A nanobody against a RelE/ParE family toxin from Duganella

The starting design was a nanobody of 112 residues that lay with its second complementarity-determining region, CDR2, across a strand and the neighbouring helices of its target, a type II toxin-antitoxin system RelE/ParE family toxin from Duganella. All structures here were computed, as was every judgment of whether a substitution strengthened, weakened or preserved binding; nothing was measured.

The target sequence: MTLPITFDPAATADVVDAVHWYEGQRKGLGARFYAEMTRVVKLAAAHPLRYPLTQSDIRRISLHRFPYSIYFRVEPKRLVVLAVFHARRNPSRLTP

The starting design: EVQLVESGGGLVQAGGSLRLSCVASGIDISENSMAWYRQPPGNERDWVATIFEDLTIYADSVKGRFTVSRDNAKNTLYLQMNSLEPEDTATYYCWDHERKIWGQGTLVTVSS

Predicted starting complex, target first:
């Protein structure tokens, strides 16, 4: 069972920033980041309750080839991507 | 057989608009990460825009002027191009990230 996926506006901005940053480092690297990010989000949507809670109702899944984690919430009818953060970044936007 | 077929290219004056289409067959593009690329004459292919679910991302050179969208009922990816500039002259390609396939391309020529 695969939930429909929605990106919160803040998460869209996170992805845009990461893709552009990696593309600036090396042509094509942003595309590789994007491809793995989308694969991982689809994996989370197929198995939404498999991944550990970080706080409240927020779950996390990490990318394999890039030091980023995807933070998401599982709602009854969809998966909402809340943030896409570098592993060493403080996820303060997700906490009060 | 999996195919992506682009259309809608042509000659247009600077400042004009075009809408490109990419019709997919043999695959369902509604769940795939899809992209538009372009190849200016004598140059490498450059990324233009990507769509996945409700996520859209644009290259800085086209942000605010181009819009990627899809019609899942028609299994078709679109690129709406506004405020065209001569630097947008290129062959435009549709790309499926999942299947790693390209279309044959559609030529866009923007005259000054």
């Amino acid at each position: 069972m695969t939930l429909p996926i929605t990106f919160d506006p803040a998460a869209t901005a996170d992805v845009v920033d990461a893709v552009h940053w990696y593309e600036g480092q090396r042509k094509g690297l942003g595309a590789r980041f994007y491809a793995e990010m989308t694969r991982v989000v689809k994996l989370a949507a197929a198995h939404p309750l498999r991944y550990p809670l970080t706080q409240s109702d927020i779950r996390r899944i990490s990318l394999h080839r890039f030091p980023y984690s995807i933070y998401f919430r599982v709602e009854p009818k969809r998966l909402v991507v809340l943030a896409v953060f570098h592993a060493r970044r403080n996820p303060s936007r997700l906490t009060p | 057989e999996v195919q992506l077929v682009e259309s809608g290219g042509g000659l247009v004056q600077a400042g004009g608009s075009l809408r490109l289409s990419c019709v997919a067959s043999g695959i369902d593009i509604s769940e795939n990460s899809m992209a538009w690329y372009r190849q200016p004459p004598g140059n490498e292919r450059d990324w233009v825009a990507t769509i996945f679910e409700d996520l859209t991302i644009y290259a800085d050179s086209v942000k605010g002027r181009f819009t990627v969208s899809r019609d899942n009922a028609k299994n078709t990816l679109y690129l709406q191009m506004n405020s065209l500039e001569p630097e947008d002259t290129a062959t435009y390609y549709c790309w499926d990230h999942e299947r790693k396939i390209w279309g044959q391309g559609t030529l866009v020529t923007v005259s000054s």

Residues are numbered sequentially along each chain, without an antibody numbering scheme. In CDR2, Phe52 sat among target Ile5, Phe7, Tyr34, Thr38, Val41 and Lys42. Binder Glu53 and Asp54 followed the target strand from Ile5 to Phe7, while binder Thr50, Leu55 and Ile57 gathered around target Tyr34, the latter two also reaching the helix that carries target Val15.

Around that patch, binder Trp47 and the backbone of binder Tyr58 met target His20. Framework residues Glu44 and Asp46 formed salt bridges with target Lys27. Target Lys42 paired with Glu98 of CDR3 and hydrogen-bonded to the backbone of Glu31 in CDR1.

The first variant, Ile57Leu in CDR2, ranked lower than the starting design and was set aside. The isoleucine had rested on a hydrophobic surface made of target Val15, Val16, Val19 and Tyr34. With leucine, the binder could not be placed reliably, so there were no new contacts to read. The two side chains have the same size but branch at different carbons, which suggests that this surface was sensitive to shape as well as hydrophobicity.

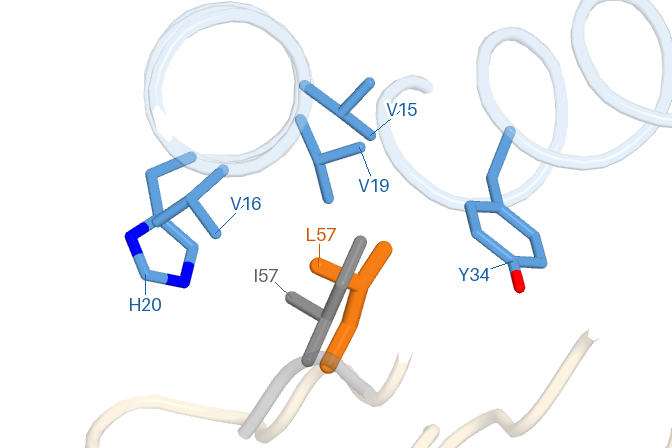
Ile57Leu, with the old side chain in gray, the new one in orange, and target Val15, Val16, Val19, His20 and Tyr34 in blue. The close-ups each come from a single predicted structure, whose polar contacts are dashed; a bond that most other predictions lack is treated as absent in the text.

Asp54Phe, also in CDR2, was predicted to be severely damaging. The aspartate had touched target Thr6 and hydrogen-bonded to the backbone of target Phe7, whereas the variant gave no trustworthy arrangement of the complex. A phenyl ring cannot make that bond and needs much more room, and either difference could have unsettled the loop.

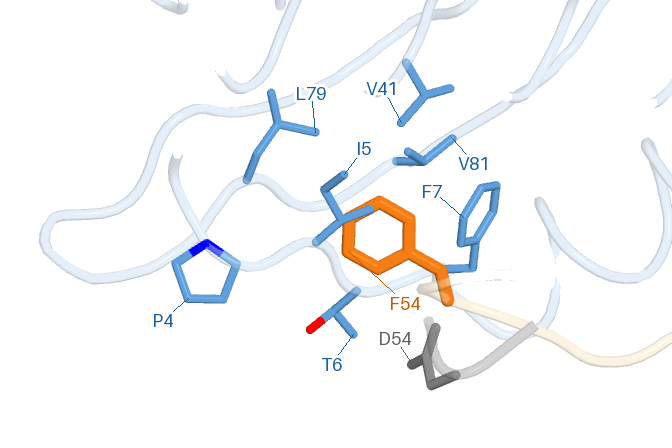
Asp54Phe laid onto the earlier design's pose, near target Pro4, Ile5, Thr6, Phe7 and Val41.

Asp54Asn, at the same position, ranked higher and became the best design so far. Asparagine kept the contact with target Thr6 and the hydrogen bond to the Phe7 backbone, and it also settled against Phe7. An amide has nearly the shape of a carboxylate, but it is neutral and can donate hydrogen bonds as well as accept them. It may therefore have been easier to tuck against the strand, away from water.

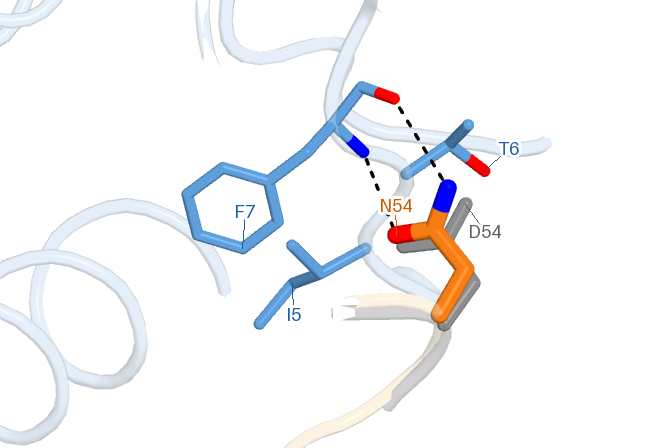
Asp54Asn beside target Ile5, Thr6 and Phe7.

On that background came Thr50Tyr in CDR2, and its predicted effect was strongly positive, so it too was carried forward. Threonine had reached only target Tyr34, while tyrosine covered both Tyr34 and Ala31, one helical turn apart. The backbone of binder Ile51 also gained a hydrogen bond to target Tyr34. There were apparent costs: binder Leu55 lost its contact with that tyrosine, and binder Asp46 gave up its salt bridge to target Lys27 and lay near the like charge of target Glu23. Broader coverage of the helix by the ring plausibly outweighed them.

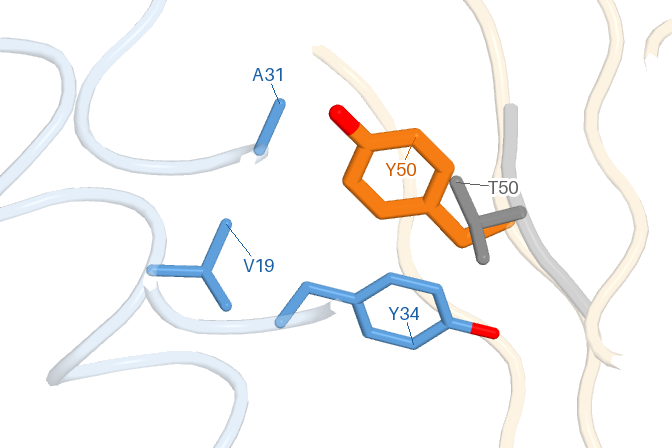
Thr50Tyr with target Val19, Ala31 and Tyr34.

Tyr50His was predicted to be tolerated, ranking about level, and tyrosine stayed. Histidine also spanned target Ala31 and Tyr34. The hydrogen bond from binder Ile51 disappeared, but binder Asp46 recovered its salt bridge, and binder Leu55 and Ile57 picked up target Tyr34 and Val15, respectively. A flat ring reaching Ala31 thus seemed to matter more than the tyrosine hydroxyl.

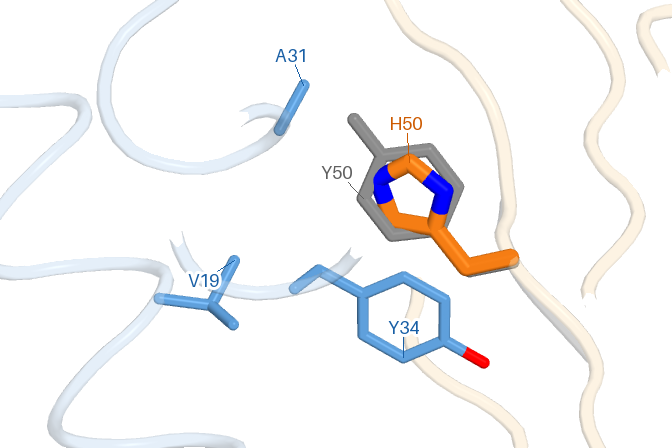
Tyr50His with target Val19, Ala31 and Tyr34.

Next door, Ile51Arg left the ranking about where it was and was not adopted. Isoleucine had bonded to target Tyr34 through its backbone, and arginine only grazed that residue. The old side chain had made no target contact of its own, which may be why so different a replacement passed.

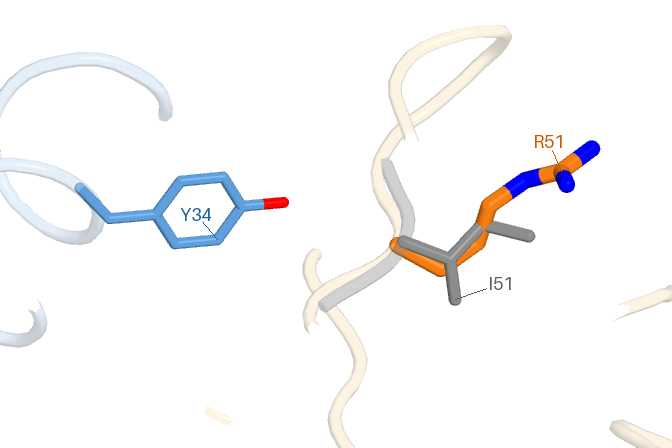
Ile51Arg near target Tyr34.

In CDR3, Glu98Tyr had a negative predicted effect. Glutamate had lain against target Lys42 and formed a salt bridge with it. Tyrosine instead hydrogen-bonded to the side chain and backbone of target Thr38 and leaned on target Arg39, while the bond from binder Ile51 to target Tyr34 was lost. The new contacts apparently did not repay the loss of the charge pair, a reminder that added hydrogen bonds need not improve a design.

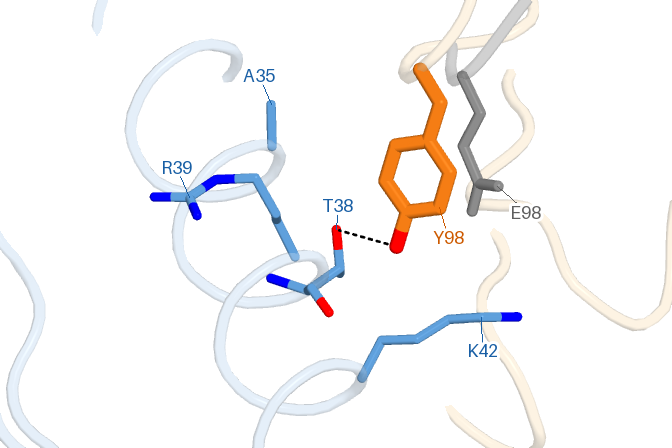
Glu98Tyr with target Ala35, Thr38, Arg39 and Lys42.

Back in CDR2, Asn54Leu ranked far lower than the best design so far. The asparagine's contacts with target Thr6 and Phe7 vanished, and binder Glu53 let go of target Ile5. The leucine's backbone bonded to target Tyr34 instead, indicating that the loop had moved away from the strand. Taken with the phenylalanine result, this suggested that position 54 needed a compact polar group able to bond to the target backbone.

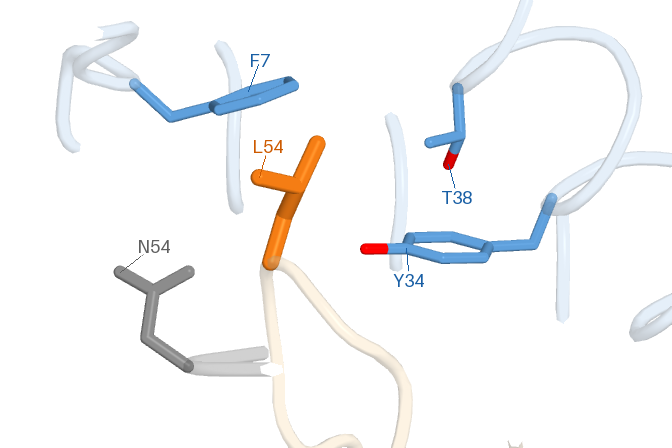
Asn54Leu, with the old binder laid onto the new pose, near target Phe7, Tyr34 and Thr38.

The predicted effect of Phe52Arg was strongly negative. The phenyl ring had bridged target Ile5 and Phe7 on the strand and Thr38, Val41 and Lys42 on the helix. No dependable pose emerged with arginine. In the same place it would have brought a positive charge into largely nonpolar surroundings beside a lysine, which was probably a poor match.

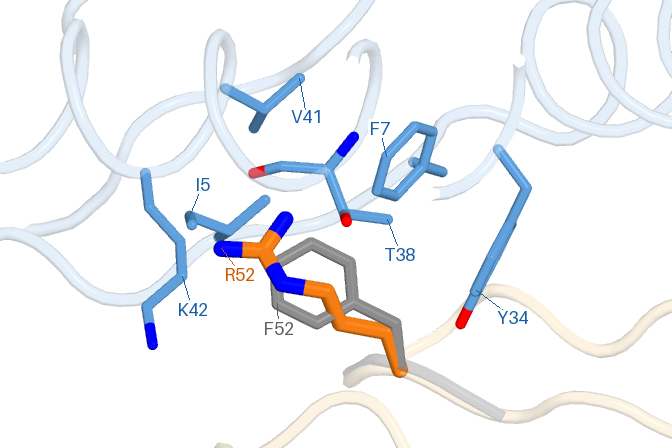
Phe52Arg laid onto the earlier design's pose, among target Ile5, Phe7, Tyr34, Thr38, Val41 and Lys42.

Phe52Gly ranked far lower as well. All of the ring's packing went, leaving a backbone hydrogen bond to target Tyr34. Binder Tyr50 found new hydrogen bonds to target Glu23 and the backbone of target Ala31, but binder Ile51 and Glu53 lost their holds on target Tyr34 and Ile5. Since glycine adds no charge, the two variants together pointed to a need for the hydrophobic bulk of the ring, although glycine's flexibility may also have contributed.

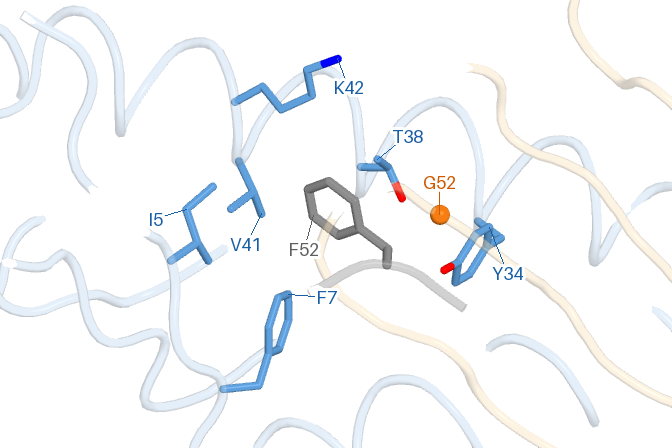
Phe52Gly among target Ile5, Phe7, Tyr34, Thr38, Val41 and Lys42.

In CDR1, Ser33Ile was predicted to be neutral, and serine was retained. Serine had touched target Thr38, and isoleucine extended that contact to target Arg39. In the framework, Asp46 replaced Glu44 as the partner of target Lys27, and binder Trp47 shifted from target His20 to Glu23. These exchanges appeared to roughly cancel.

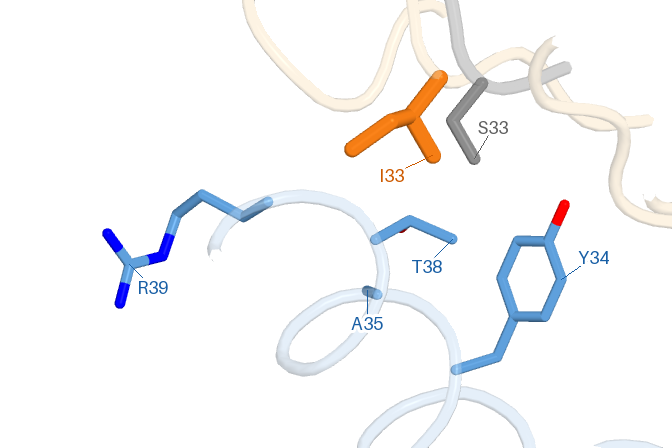
Ser33Ile with target Tyr34, Ala35, Thr38 and Arg39.

Glu53Tyr, in CDR2, was predicted to be advantageous and joined Asn54 and Tyr50 in the best design so far. Glutamate had contacted only target Ile5. Tyrosine kept that contact and added target Pro4, just before the strand, with no changes elsewhere. Aromatic rings often stack well against proline, and this nonpolar stretch likely suited a ring better than a carboxylate.

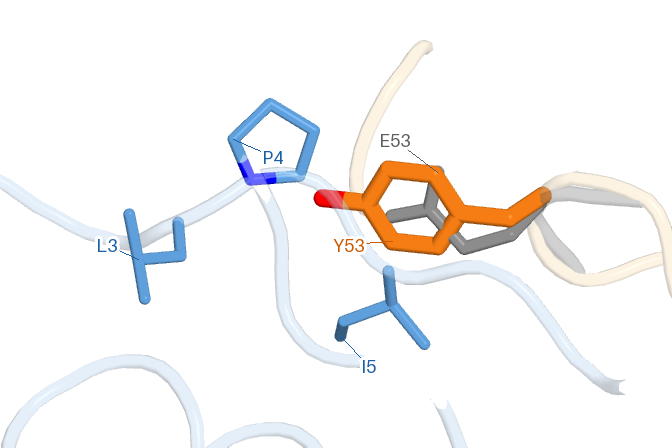
Glu53Tyr beside target Leu3, Pro4 and Ile5.

Tyr50Thr, which restored the starting residue at that position, ranked far lower. Threonine still touched target Tyr34 but no longer reached Ala31. The hydrogen bond from binder Ile51 and the contact of binder Trp47 with target His20 were also lost, although binder Leu55 regained target Tyr34. The predicted benefit of the ring had thus persisted with Tyr53 in place.

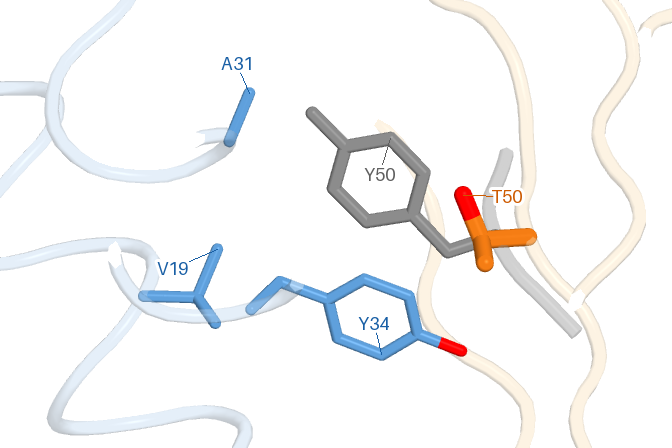
Tyr50Thr with target Val19, Ala31 and Tyr34.

Tyr50Ala was predicted to be damaging, though less so than threonine. Alanine likewise kept target Tyr34 and lost Ala31, and binder Trp47 again left target His20. This time, however, the Ile51 hydrogen bond survived, binder Ser33 bonded to target Thr38, and binder Asp46 paired with target Lys27. Those interactions may have softened the loss of the ring.

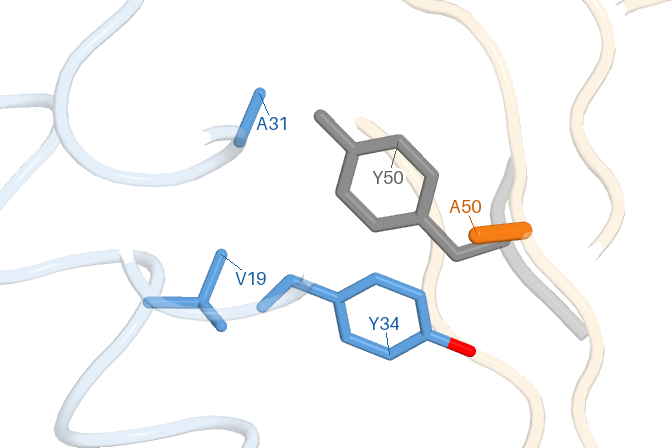
Tyr50Ala with target Val19, Ala31 and Tyr34.

Met34Ile, in the binder's CDR1, ranked about the same and was not kept. Methionine had only brushed target Tyr34, and isoleucine made no consistent contact with the target. Target Lys42 lost its hydrogen bond to binder Glu31 and its packing against binder Glu98, though the salt bridge remained. The position seemed too marginal for this conservative exchange to matter much.

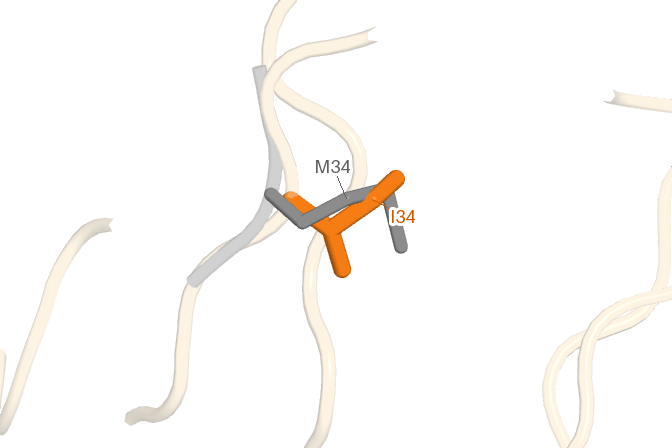
Met34Ile in the binder, with no target residue close enough to be drawn.

Ser33Gly was predicted to be tolerated, with no gain to carry forward. In the best design so far, serine hydrogen-bonded to target Tyr34 and rested against Thr38, whereas glycine scarcely reached Tyr34. Binder Ile57 and Glu98 lost some packing, but the backbone of binder Met34 took up a hydrogen bond to target Tyr34, perhaps in compensation. With both isoleucine and glycine accepted, position 33 looked permissive.

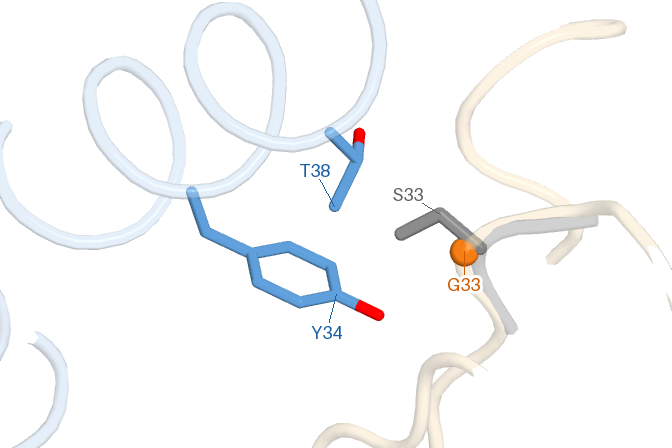
Ser33Gly near target Tyr34 and Thr38.

For Leu55Ser in CDR2, the predicted effect was strongly negative. Leucine had nestled among target Phe7, Thr12 and Val15, where strand and helix meet. Serine contacted only Thr12, adding a hydrogen bond to it. Binder Phe52 shifted from target Ile5 toward Val15 and Tyr34, and binder Glu31 and Ser33 lost their hydrogen bonds. The small polar side chain probably left a hydrophobic gap that neither the new bond nor the rearrangement could make up for.

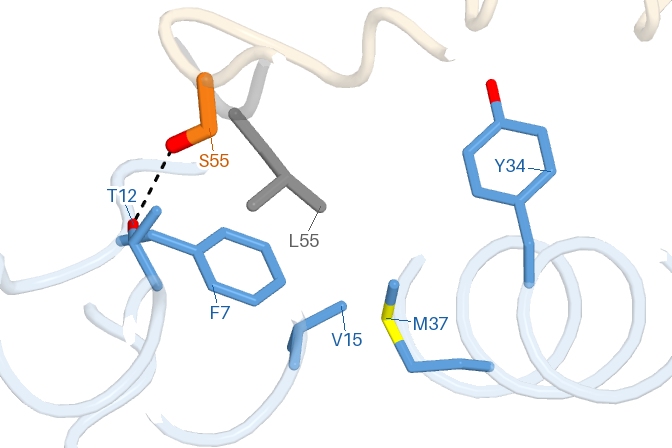
Leu55Ser among target Phe7, Thr12, Val15, Tyr34 and Met37.

Tyr58Phe, further along CDR2, made no appreciable difference to the ranking, and tyrosine remained. Both residues hydrogen-bonded to target His20 through the backbone, so removing the side-chain hydroxyl presumably took away nothing that the interface used.

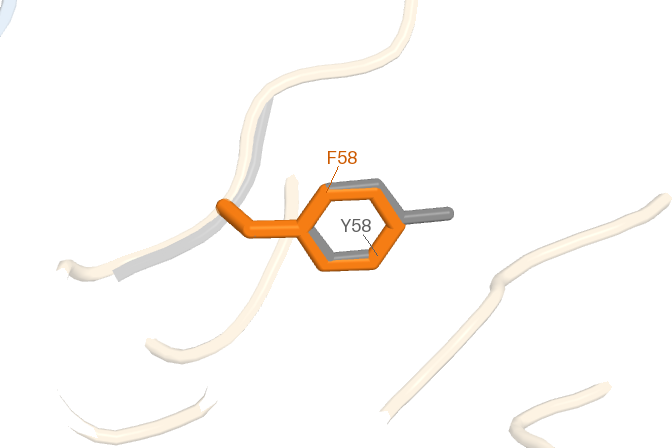
Tyr58Phe in the binder, with no target residue close enough to be drawn.

Tyr50Arg was predicted to be severely damaging. Where tyrosine had lain over target Ala31 and Tyr34, arginine left the placement of the binder uncertain, so its contacts could not explain the result. Alongside the other substitutions here, it suggested that length alone was insufficient, and that a flexible, charged chain could not stand in for a rigid ring.

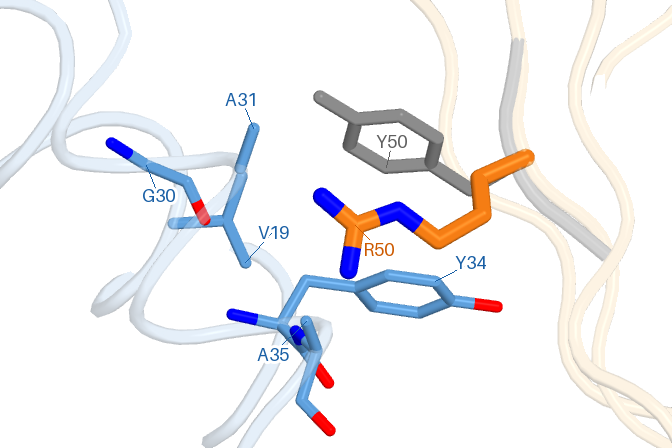
Tyr50Arg laid onto the earlier design's pose, near target Val19, Gly30, Ala31, Tyr34 and Ala35.

The best design overall was therefore Thr50Tyr + Glu53Tyr + Asp54Asn, with all three substitutions in CDR2. It ranked far higher than the starting design, and its interface was predicted with confidence.

The final design: EVQLVESGGGLVQAGGSLRLSCVASGIDISENSMAWYRQPPGNERDWVAYIFYNLTIYADSVKGRFTVSRDNAKNTLYLQMNSLEPEDTATYYCWDHERKIWGQGTLVTVSS

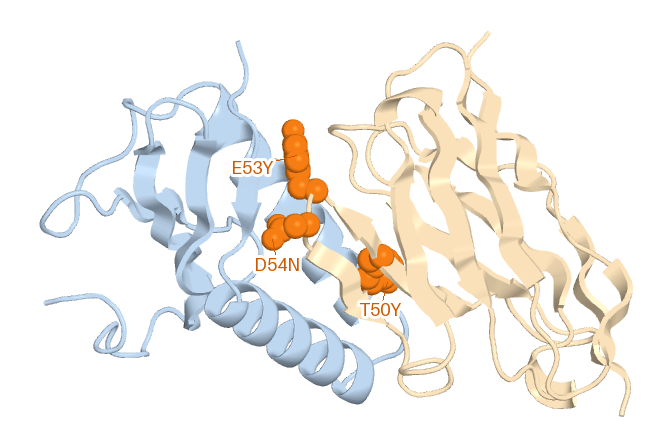
The whole final complex, with the target in pale blue, the binder in pale orange, and the side chains changed by Thr50Tyr + Glu53Tyr + Asp54Asn as orange spheres.

What, then, did this target want from a binder? The predictions favored a CDR2 that filled the hydrophobic surface between the target's strand and helices. That meant phenylalanine at binder position 52, between target Phe7 and Val41, leucine at 55 against target Phe7 and Val15, and isoleucine at 57 over target Val16 and Val19. They favored an aromatic ring at binder position 50, tyrosine or histidine, to span target Ala31 and Tyr34, and tyrosine over glutamate at 53 to reach target Pro4. At binder position 54 they favored a small polar side chain bonding to the backbone of target Phe7, with neutral asparagine the best of those tried. Outside CDR2, they favored keeping binder Glu98 opposite target Lys42.

Binder positions 33, 34, 51 and 58 accepted the substitutions tried but gained nothing from them. The changes to avoid, as far as the predictions went, were arginine at 50 or 52, small side chains at 50, 52 or 55, bulky hydrophobic residues at 54, leucine at 57, and trading the charge pair at 98 for a tyrosine's hydrogen bonds.